Editing a nanobody against bacterial ThiS

An arginine on a helix of the bacterial thiamine biosynthesis protein ThiS lay at the centre of the site studied here, ringed by side chains from a 121-residue nanobody. All structures and binding outcomes were model predictions, and experiments might show something different.

Target sequence: MPIKVILSSTLRKYVPGYDPIKGLEMEVEEGTTLKDVMVRLKIPEKDIKIAMVNGVRVRLNKKLEGNERIGLFPAVGGG

Starting nanobody: QVQLQESGGGLVQPGGSLRLSCAASGRTSGALDMSWFRQAPGKEREFVATADLIDGSTFYADSVQGRFTVSRDNAKNTVYLQMNSLKPEDTAVYYCAILIRLRRNTLRDYWGQGTQVTVSS

Predicted structure:
């Protein structure tokens, strides 16, 4: 099932060649959670302040249904 | 397209060892890593270990650090999970996954069917 991952700020370092205009497309299996996506991208949980699915803030155990737009926002000082 | 085949699961007593294998076939060019996950009944699927196929580094979940070792056989497109000092809490279906870069902004994730590991006296 397809998803799009939008990385903000310093999180882009985890995906070399990240295109901020197109975002990152991923094909994932059913039952995949947002935490699974972070693990696959090697993004430490401690680096995430806010996770959103289709513009709604979610917990990392959110199960994905396909065709979501995922936003990950870093834990940076002064936010 | 890629197919993954896990093997090596079984029944083992606490303190025992098992070695899981994951063989990848098909078009594996662009592979970034191969990883192990597990899912126990009634629980969320959890990360176990990753072997980075580009730089050779490995990464483990805290719950298995020091007991499990992931390794790769480059000639056979195969990744192994050596599981030592097994505990009942390690009982789960173990899944192999491979992450492939199709192009600069597109990744694809492939998963195997899983192999059962049961740690019980």
């Amino acid at each position: 099932m397809p998803i799009k991952v939008i990385l903000s700020s310093t999180l882009r370092k985890y995906v070399p060649g990240y295109d901020p205009i197109k975002g990152l497309e991923m094909e994932v299996e059913e039952g995949t959670t947002l935490k699974d996506v972070m693990v696959r991208l090697k993004i430490p949980e401690k680096d995430i302040k806010i996770a959103m699915v289709n513009g709604v803030r979610v917990r990392l155990n959110k199960k994905l249904e396909g065709n979501e737009r995922i936003g990950l926002f870093p834990a940076v000082g002064g936010g | 397209q890629v197919q993954l085949q896990e093997s090596g699961g079984g029944l083992v007593q606490p303190g025992g060892s098992l070695r899981l294998s994951c063989a990848a076939s098909g078009r594996t060019s662009g592979a970034l890593d191969m990883s192990w996950f597990r899912q126990a009944p009634g629980k969320e699927r959890e990360f176990v270990a990753t072997a980075d196929l580009i730089d050779g580094s490995t990464f483990y979940a805290d719950s298995v650090q020091g007991r499990f070792t992931v390794s790769r056989d480059n000639a056979k497109n195969t990744v192994y999970l050596q599981m030592n000092s097994l505990k009942p809490e390690d009982t789960a279906v173990y899944y192999c996954a491979i992450l492939i870069r199709l192009r600069r902004n597109t990744l694809r994730d492939y998963w195997g069917q899983g192999t059962q590991v049961t740690v019980s006296s």

Numbering ran sequentially along each chain, without an antibody scheme. The central arginine, target Arg40, met binder Asp33, Ser35, Phe37, Ile98, Leu99 and Asp109. Nearby, the binder's third binding loop, CDR3, paired backbone to backbone with a target strand at Glu25 and Glu27. Each trial edited the current lead, the best binder so far.

The first trial made Arg104Ser in CDR3, where the arginine only grazed target Gly17. With this edit made, the current lead was predicted to remain the better binder. The variant had no reliable pose, and so faint an original contact did little to explain the loss.

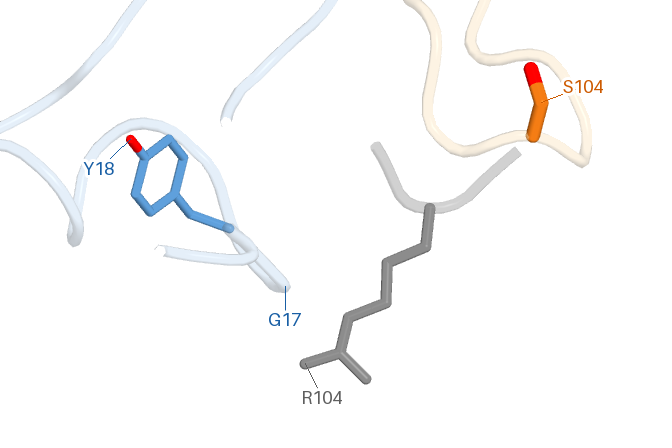
Arg104Ser is overlaid on the earlier pose near target Gly17 and Tyr18, with the old side chain gray, the new one orange and target residues blue. The close-ups each come from a single predicted structure, whose polar contacts are dashed; the discussion ignores those that don't recur across predictions.

The second trial made Asp33Asn in CDR1, where the aspartate formed salt bridges with target Arg40 and Lys42. The variant's predicted affinity appeared far higher, and it became the current lead. Asn33 hydrogen bonded to both the backbone and side chain of target Arg40, and the backbone of binder Ala97 gained a bond to that arginine. An amide can donate as well as accept hydrogen bonds, which probably suited this spot better than a negative charge.

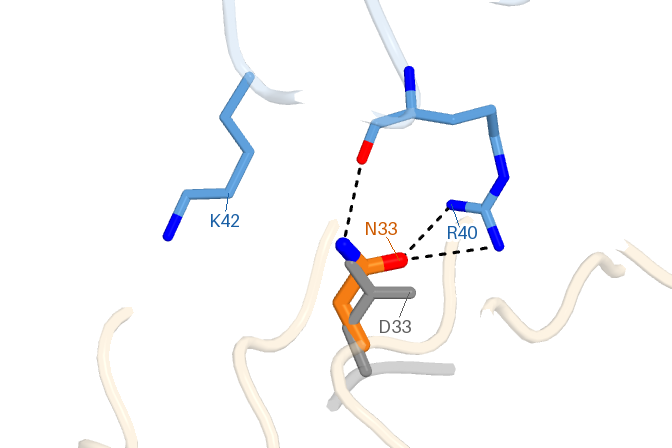
Asp33Asn is shown with target Arg40 and Lys42.

The third trial made Leu53Val in CDR2, at a residue with no consistent target contact. The modelled interface was likely worse than that of the current lead. Valine made no lasting contact either; binder Asn105 gained a contact with target Lys22, while binder Ala97 lost its bond to target Arg40. The effect was presumably indirect.

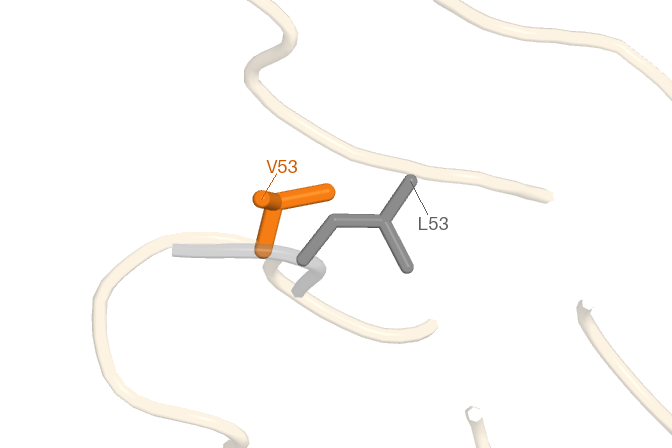
Leu53Val is shown with no target residue near enough to draw.

The fourth trial combined Asn33Asp + Asn105Thr. Binder Asn33 held target Arg40, while Asn105 in CDR3 bonded to the backbone of target Gly23 and Glu25. Carrying both edits, the binder was expected to attach far less firmly. No dependable pose emerged. Undoing the earlier gain at position 33 could have been enough, so the threonine's effect remained unknown.

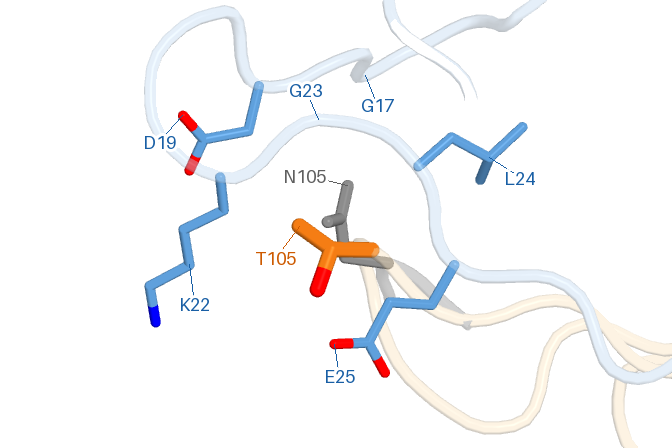
Asn105Thr is shown with target residues including Lys22, Gly23 and Glu25.

The fifth trial made Arg108Asn + Tyr110Asn in CDR3. The arginine formed a salt bridge with target Glu27, and the tyrosine brushed target Glu29. What the pair did was lower predicted affinity sharply. The variant could not be placed with confidence. Losing a positive charge beside an acidic strand was a plausible cause, though neither edit was tested alone.

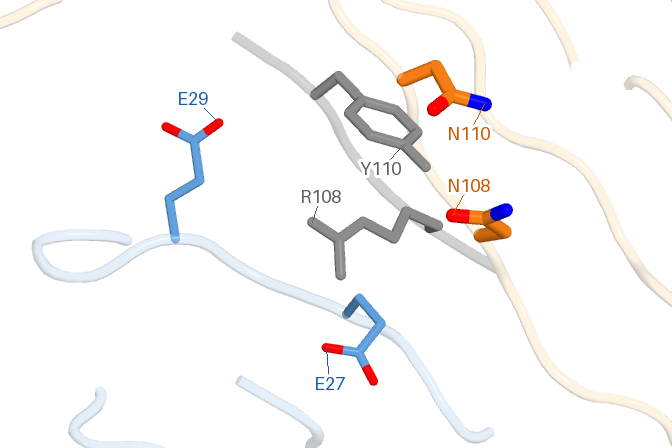
Arg108Asn + Tyr110Asn is shown with target Glu27 and Glu29.

The sixth trial made Asp109Leu in CDR3. The aspartate paired its backbone with target Glu27, touched target Val28 and formed a salt bridge with target Arg40. Against this variant, the current lead was predicted to be much the better binder. The new contacts were uncertain, but leucine, similar in shape and uncharged, probably deprived the arginine of an important partner.

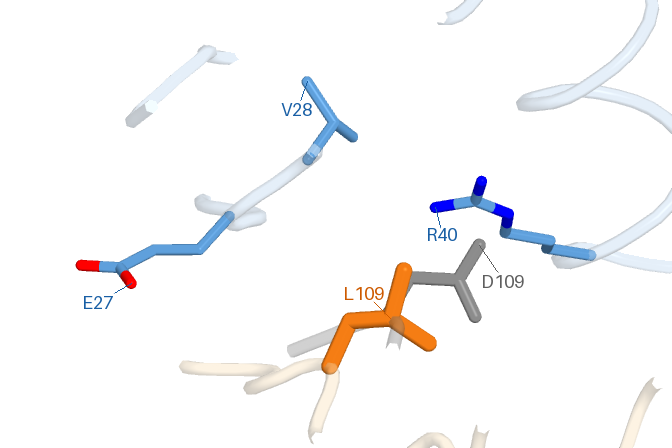
Asp109Leu is shown with target Glu27, Val28 and Arg40.

The seventh trial made Ser35Asn in CDR1, replacing a serine that hydrogen bonded to target Arg40. Computed affinity appeared far lower than the current lead's, and no clear binding arrangement was found. Asparagine can also form hydrogen bonds, so its greater size or different geometry may have been the difficulty.

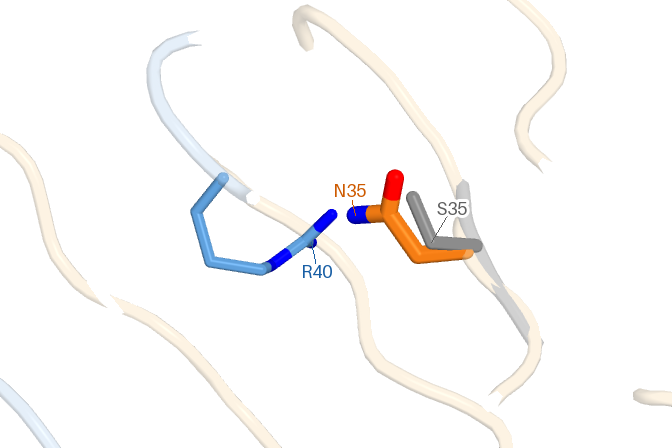
Ser35Asn is overlaid on the earlier pose beside target Arg40.

The eighth trial made Asn33Phe, replacing the amide bonded to the backbone and side chain of target Arg40. The predicted interface was likely far worse than the current lead's. The pose was unresolved, but a phenyl ring could supply neither bond and may also have crowded the arginine.

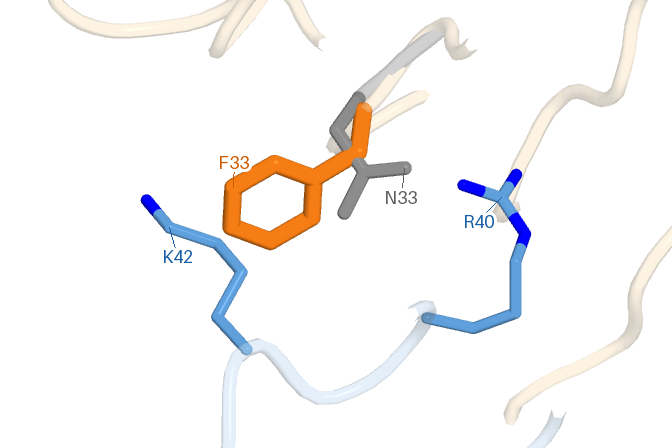
Asn33Phe is overlaid on the earlier pose beside target Arg40 and Lys42.

The ninth trial made Asn33Gln + Asp52Glu, lengthening two side chains by one carbon each. Binder Asn33 bonded to target Arg40, and Asp52 in CDR2 formed a salt bridge with target Lys42. With these edits, the binder was predicted to hold far less firmly, and it lacked a trustworthy pose. Both functional groups were preserved, which suggested that reach mattered at one or both positions.

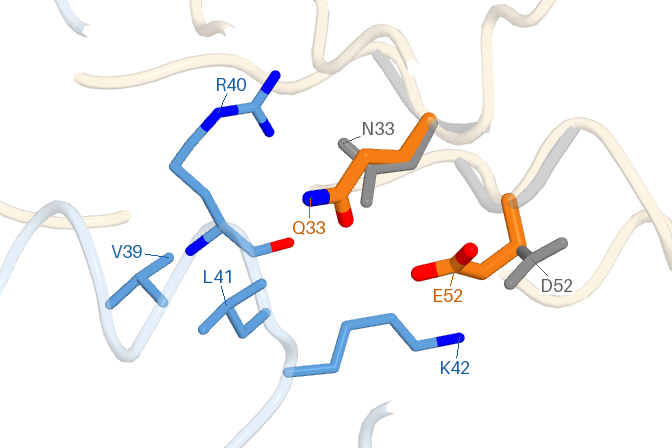
Asn33Gln + Asp52Glu is overlaid on the earlier pose beside target Val39, Arg40, Leu41 and Lys42.

The tenth trial made Asp52Glu alone, again changing the partner of target Lys42. Its effect was to lower predicted affinity, and the current lead stayed. Glutamate kept the salt bridge and rested against the lysine, but binder Ala97 lost its bond to target Arg40. The extra length may have shifted the neighbouring fit. This loss was smaller than the pair's, implying that Asn33Gln had added harm.

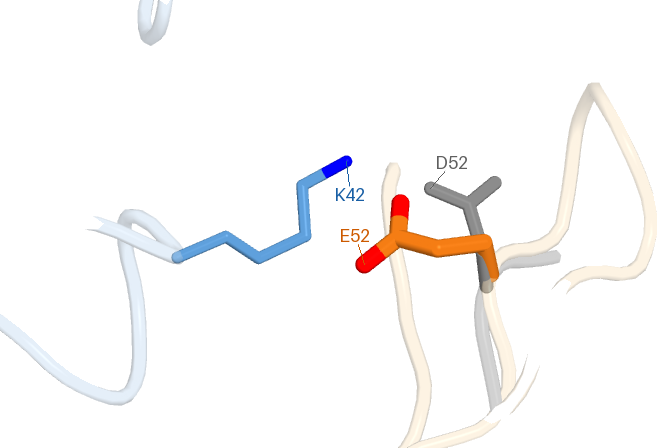
Asp52Glu is shown with target Lys42.

The eleventh trial made Arg103Ser + Leu107Met in CDR3. The arginine had no persistent target contact, whereas the leucine lay against target Leu24 and Met26 and paired its backbone with target Glu25 and Glu27. Once edited, the binder was predicted to outperform the current lead, and it took its place.

Ser103 also made no lasting contact. Met107 kept the backbone pairing and touched target Leu24 and Leu41. Binder Arg104 and Asn105 gained contacts with target Asp19 and Lys22, respectively, while binder Thr106 lost its contact with target Glu25. Flexible methionine may have fitted better between strand and helix, but the gain could not be assigned to either edit.

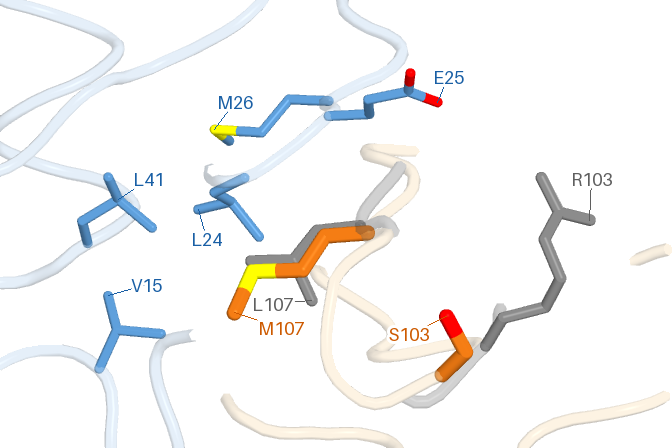
Arg103Ser + Leu107Met is shown with target residues including Leu24, Met26 and Leu41.

The twelfth trial made Asp52Glu + Leu99Met. The aspartate paired with target Lys42, and the CDR3 leucine leaned on target Arg40. The variant's modelled affinity seemed far below the current lead's, with no convincing pose. Asp52Glu had already been unfavourable alone, and methionine may have further disturbed the packing around the arginine.

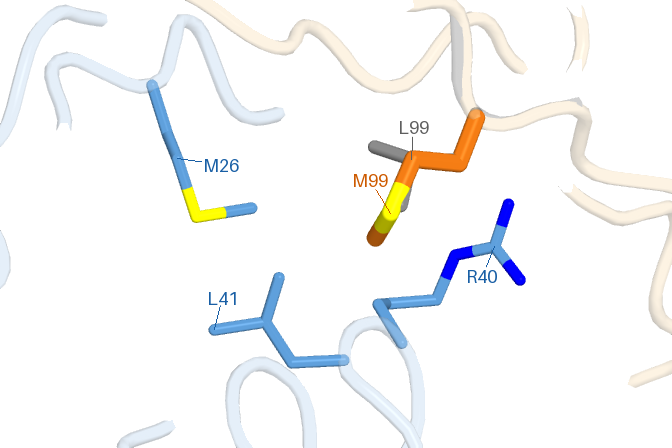
Leu99Met is overlaid on the earlier pose beside target Met26, Arg40 and Leu41.

The thirteenth trial made Ser35Trp + Arg101Trp. The serine bonded to target Arg40, and the CDR3 arginine to the backbone of target Pro16. The computed interface was likely much poorer than the current lead's, and its contacts could not be established. Crowding at position 35 would agree with the Ser35Asn result, although either tryptophan could have contributed.

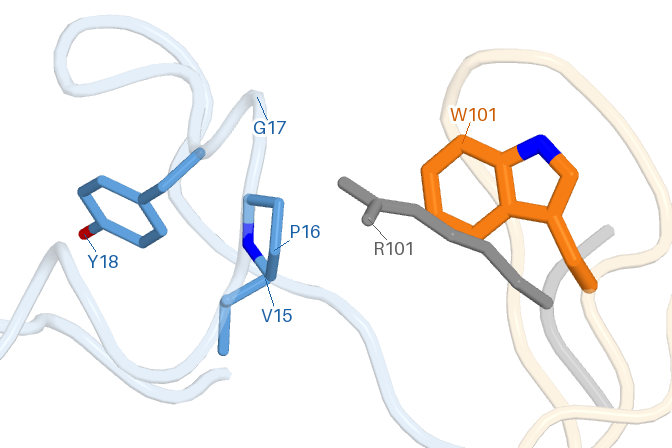
Arg101Trp is overlaid on the earlier pose beside target Val15, Pro16, Gly17 and Tyr18.

The fourteenth trial made Arg108Lys + Asp109Leu. In this lead, binder Arg108 simply rested against target Glu27, while binder Asp109 retained its backbone pairing there and its salt bridge with target Arg40. Bearing both edits, the binder was expected to attach much more weakly. Its placement was uncertain. Lysine preserved the positive charge, so the earlier Asp109Leu result pointed to the missing aspartate as the likelier cause.

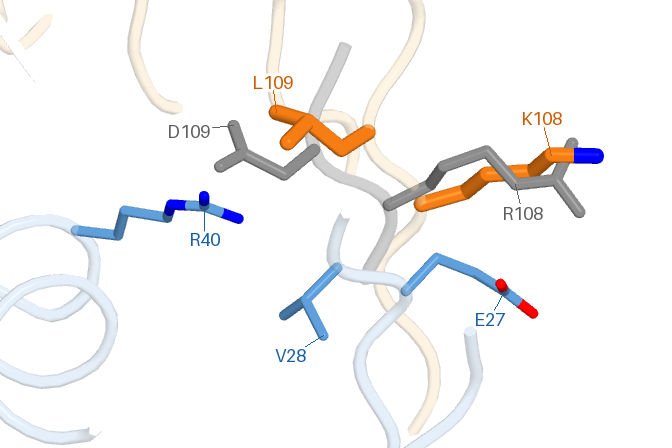
Arg108Lys + Asp109Leu is shown with target Glu27, Val28 and Arg40.

The fifteenth trial made Tyr110Arg in CDR3, where the tyrosine now had no regular target contact. What this edit did was raise predicted affinity, and the variant became the current lead. Arg110 formed a salt bridge with target Glu27, binder Arg108 regained its own, and the backbone of binder Trp111 bonded to target Glu29. The added positive charge probably complemented this acidic stretch.

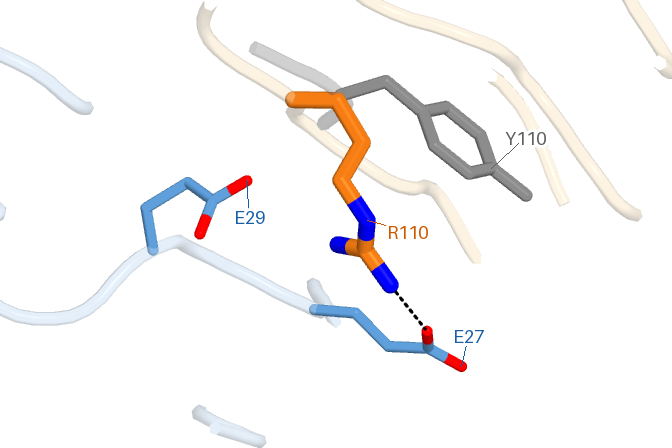
Tyr110Arg is shown with target Glu27 and Glu29.

The sixteenth trial made Leu99Asn + Arg104Leu. The leucine lay against target Arg40, and the arginine now bonded to the backbone of target Gly17 and touched target Asp19. Set against this pair, the current lead remained by far the better predicted binder. No reliable pose was obtained. Lost nonpolar packing at position 99, lost polar contacts at 104, or both could have been responsible.

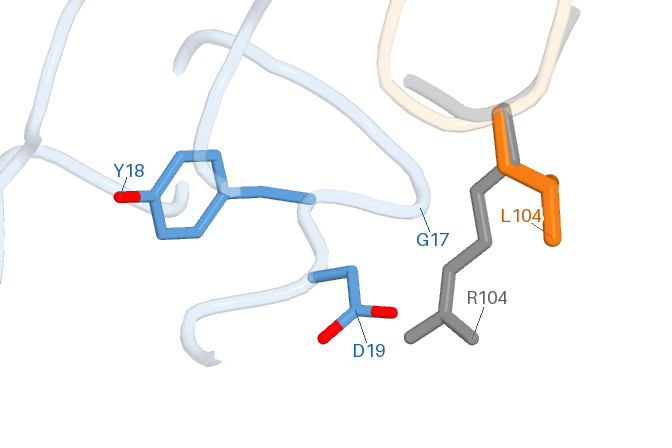
Arg104Leu is shown with target Gly17, Tyr18 and Asp19.

The seventeenth trial made Arg108Glu, reversing the charge of a residue that formed a salt bridge with target Glu27. Predicted affinity appeared far lower than the current lead's. Binder Glu108 still touched target Glu27, but the salt bridges from binder positions 108 and 110 both vanished, as did the bond from binder Trp111 to target Glu29. Repulsion between like charges probably loosened this segment.

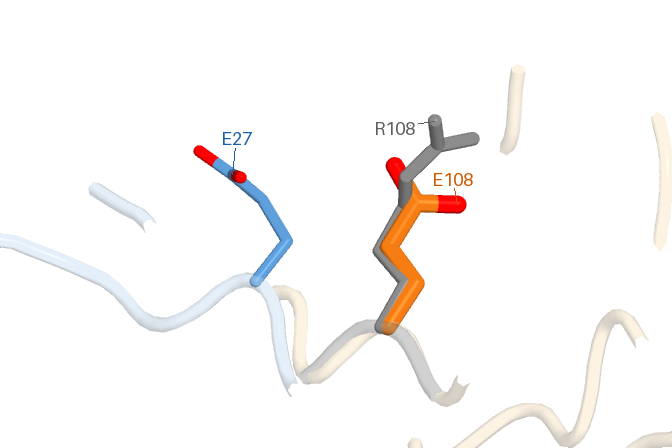
Arg108Glu is shown with target Glu27.

The best design overall came from the fifteenth trial and carried Asp33Asn + Arg103Ser + Leu107Met + Tyr110Arg. It was predicted to bind far better than the starting nanobody, with a confidently modelled interface.

Final sequence: QVQLQESGGGLVQPGGSLRLSCAASGRTSGALNMSWFRQAPGKEREFVATADLIDGSTFYADSVQGRFTVSRDNAKNTVYLQMNSLKPEDTAVYYCAILIRLSRNTMRDRWGQGTQVTVSS

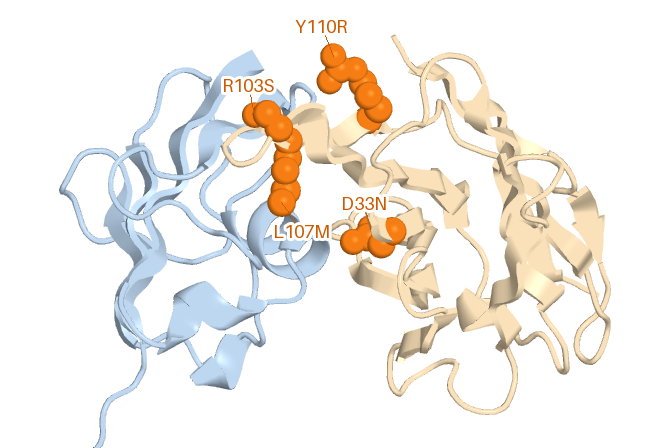
The whole final complex is shown with the target pale blue, the binder pale orange and the side chains that differ from the start as orange spheres.

Above all, the predictions favoured a close fit around target Arg40, with a short amide at binder position 33, a small serine at 35 and an aspartate at 109. Binder Leu99 supplied packing there, though it was only changed in pairs. At binder position 52, aspartate suited target Lys42 better than glutamate. The framework contacts, from binder Phe37, Arg45 and Phe47 to the target helix, went untested.

Along the target strand, the predictions favoured designs that kept the backbone pairing of binder positions 105, 107 and 109, with methionine at 107 (tested only alongside Ser103) and arginines at 108 and 110 facing target Glu27. Binder Arg101 and Arg104 remained beside the neighbouring target loop. The changes that the predictions argued against were extra bulk or length around target Arg40 and Lys42, loss of the binder's acid at 109, negative charge at 108, and even the shortening of binder Leu53 or Arg104, whose contacts had at first seemed negligible.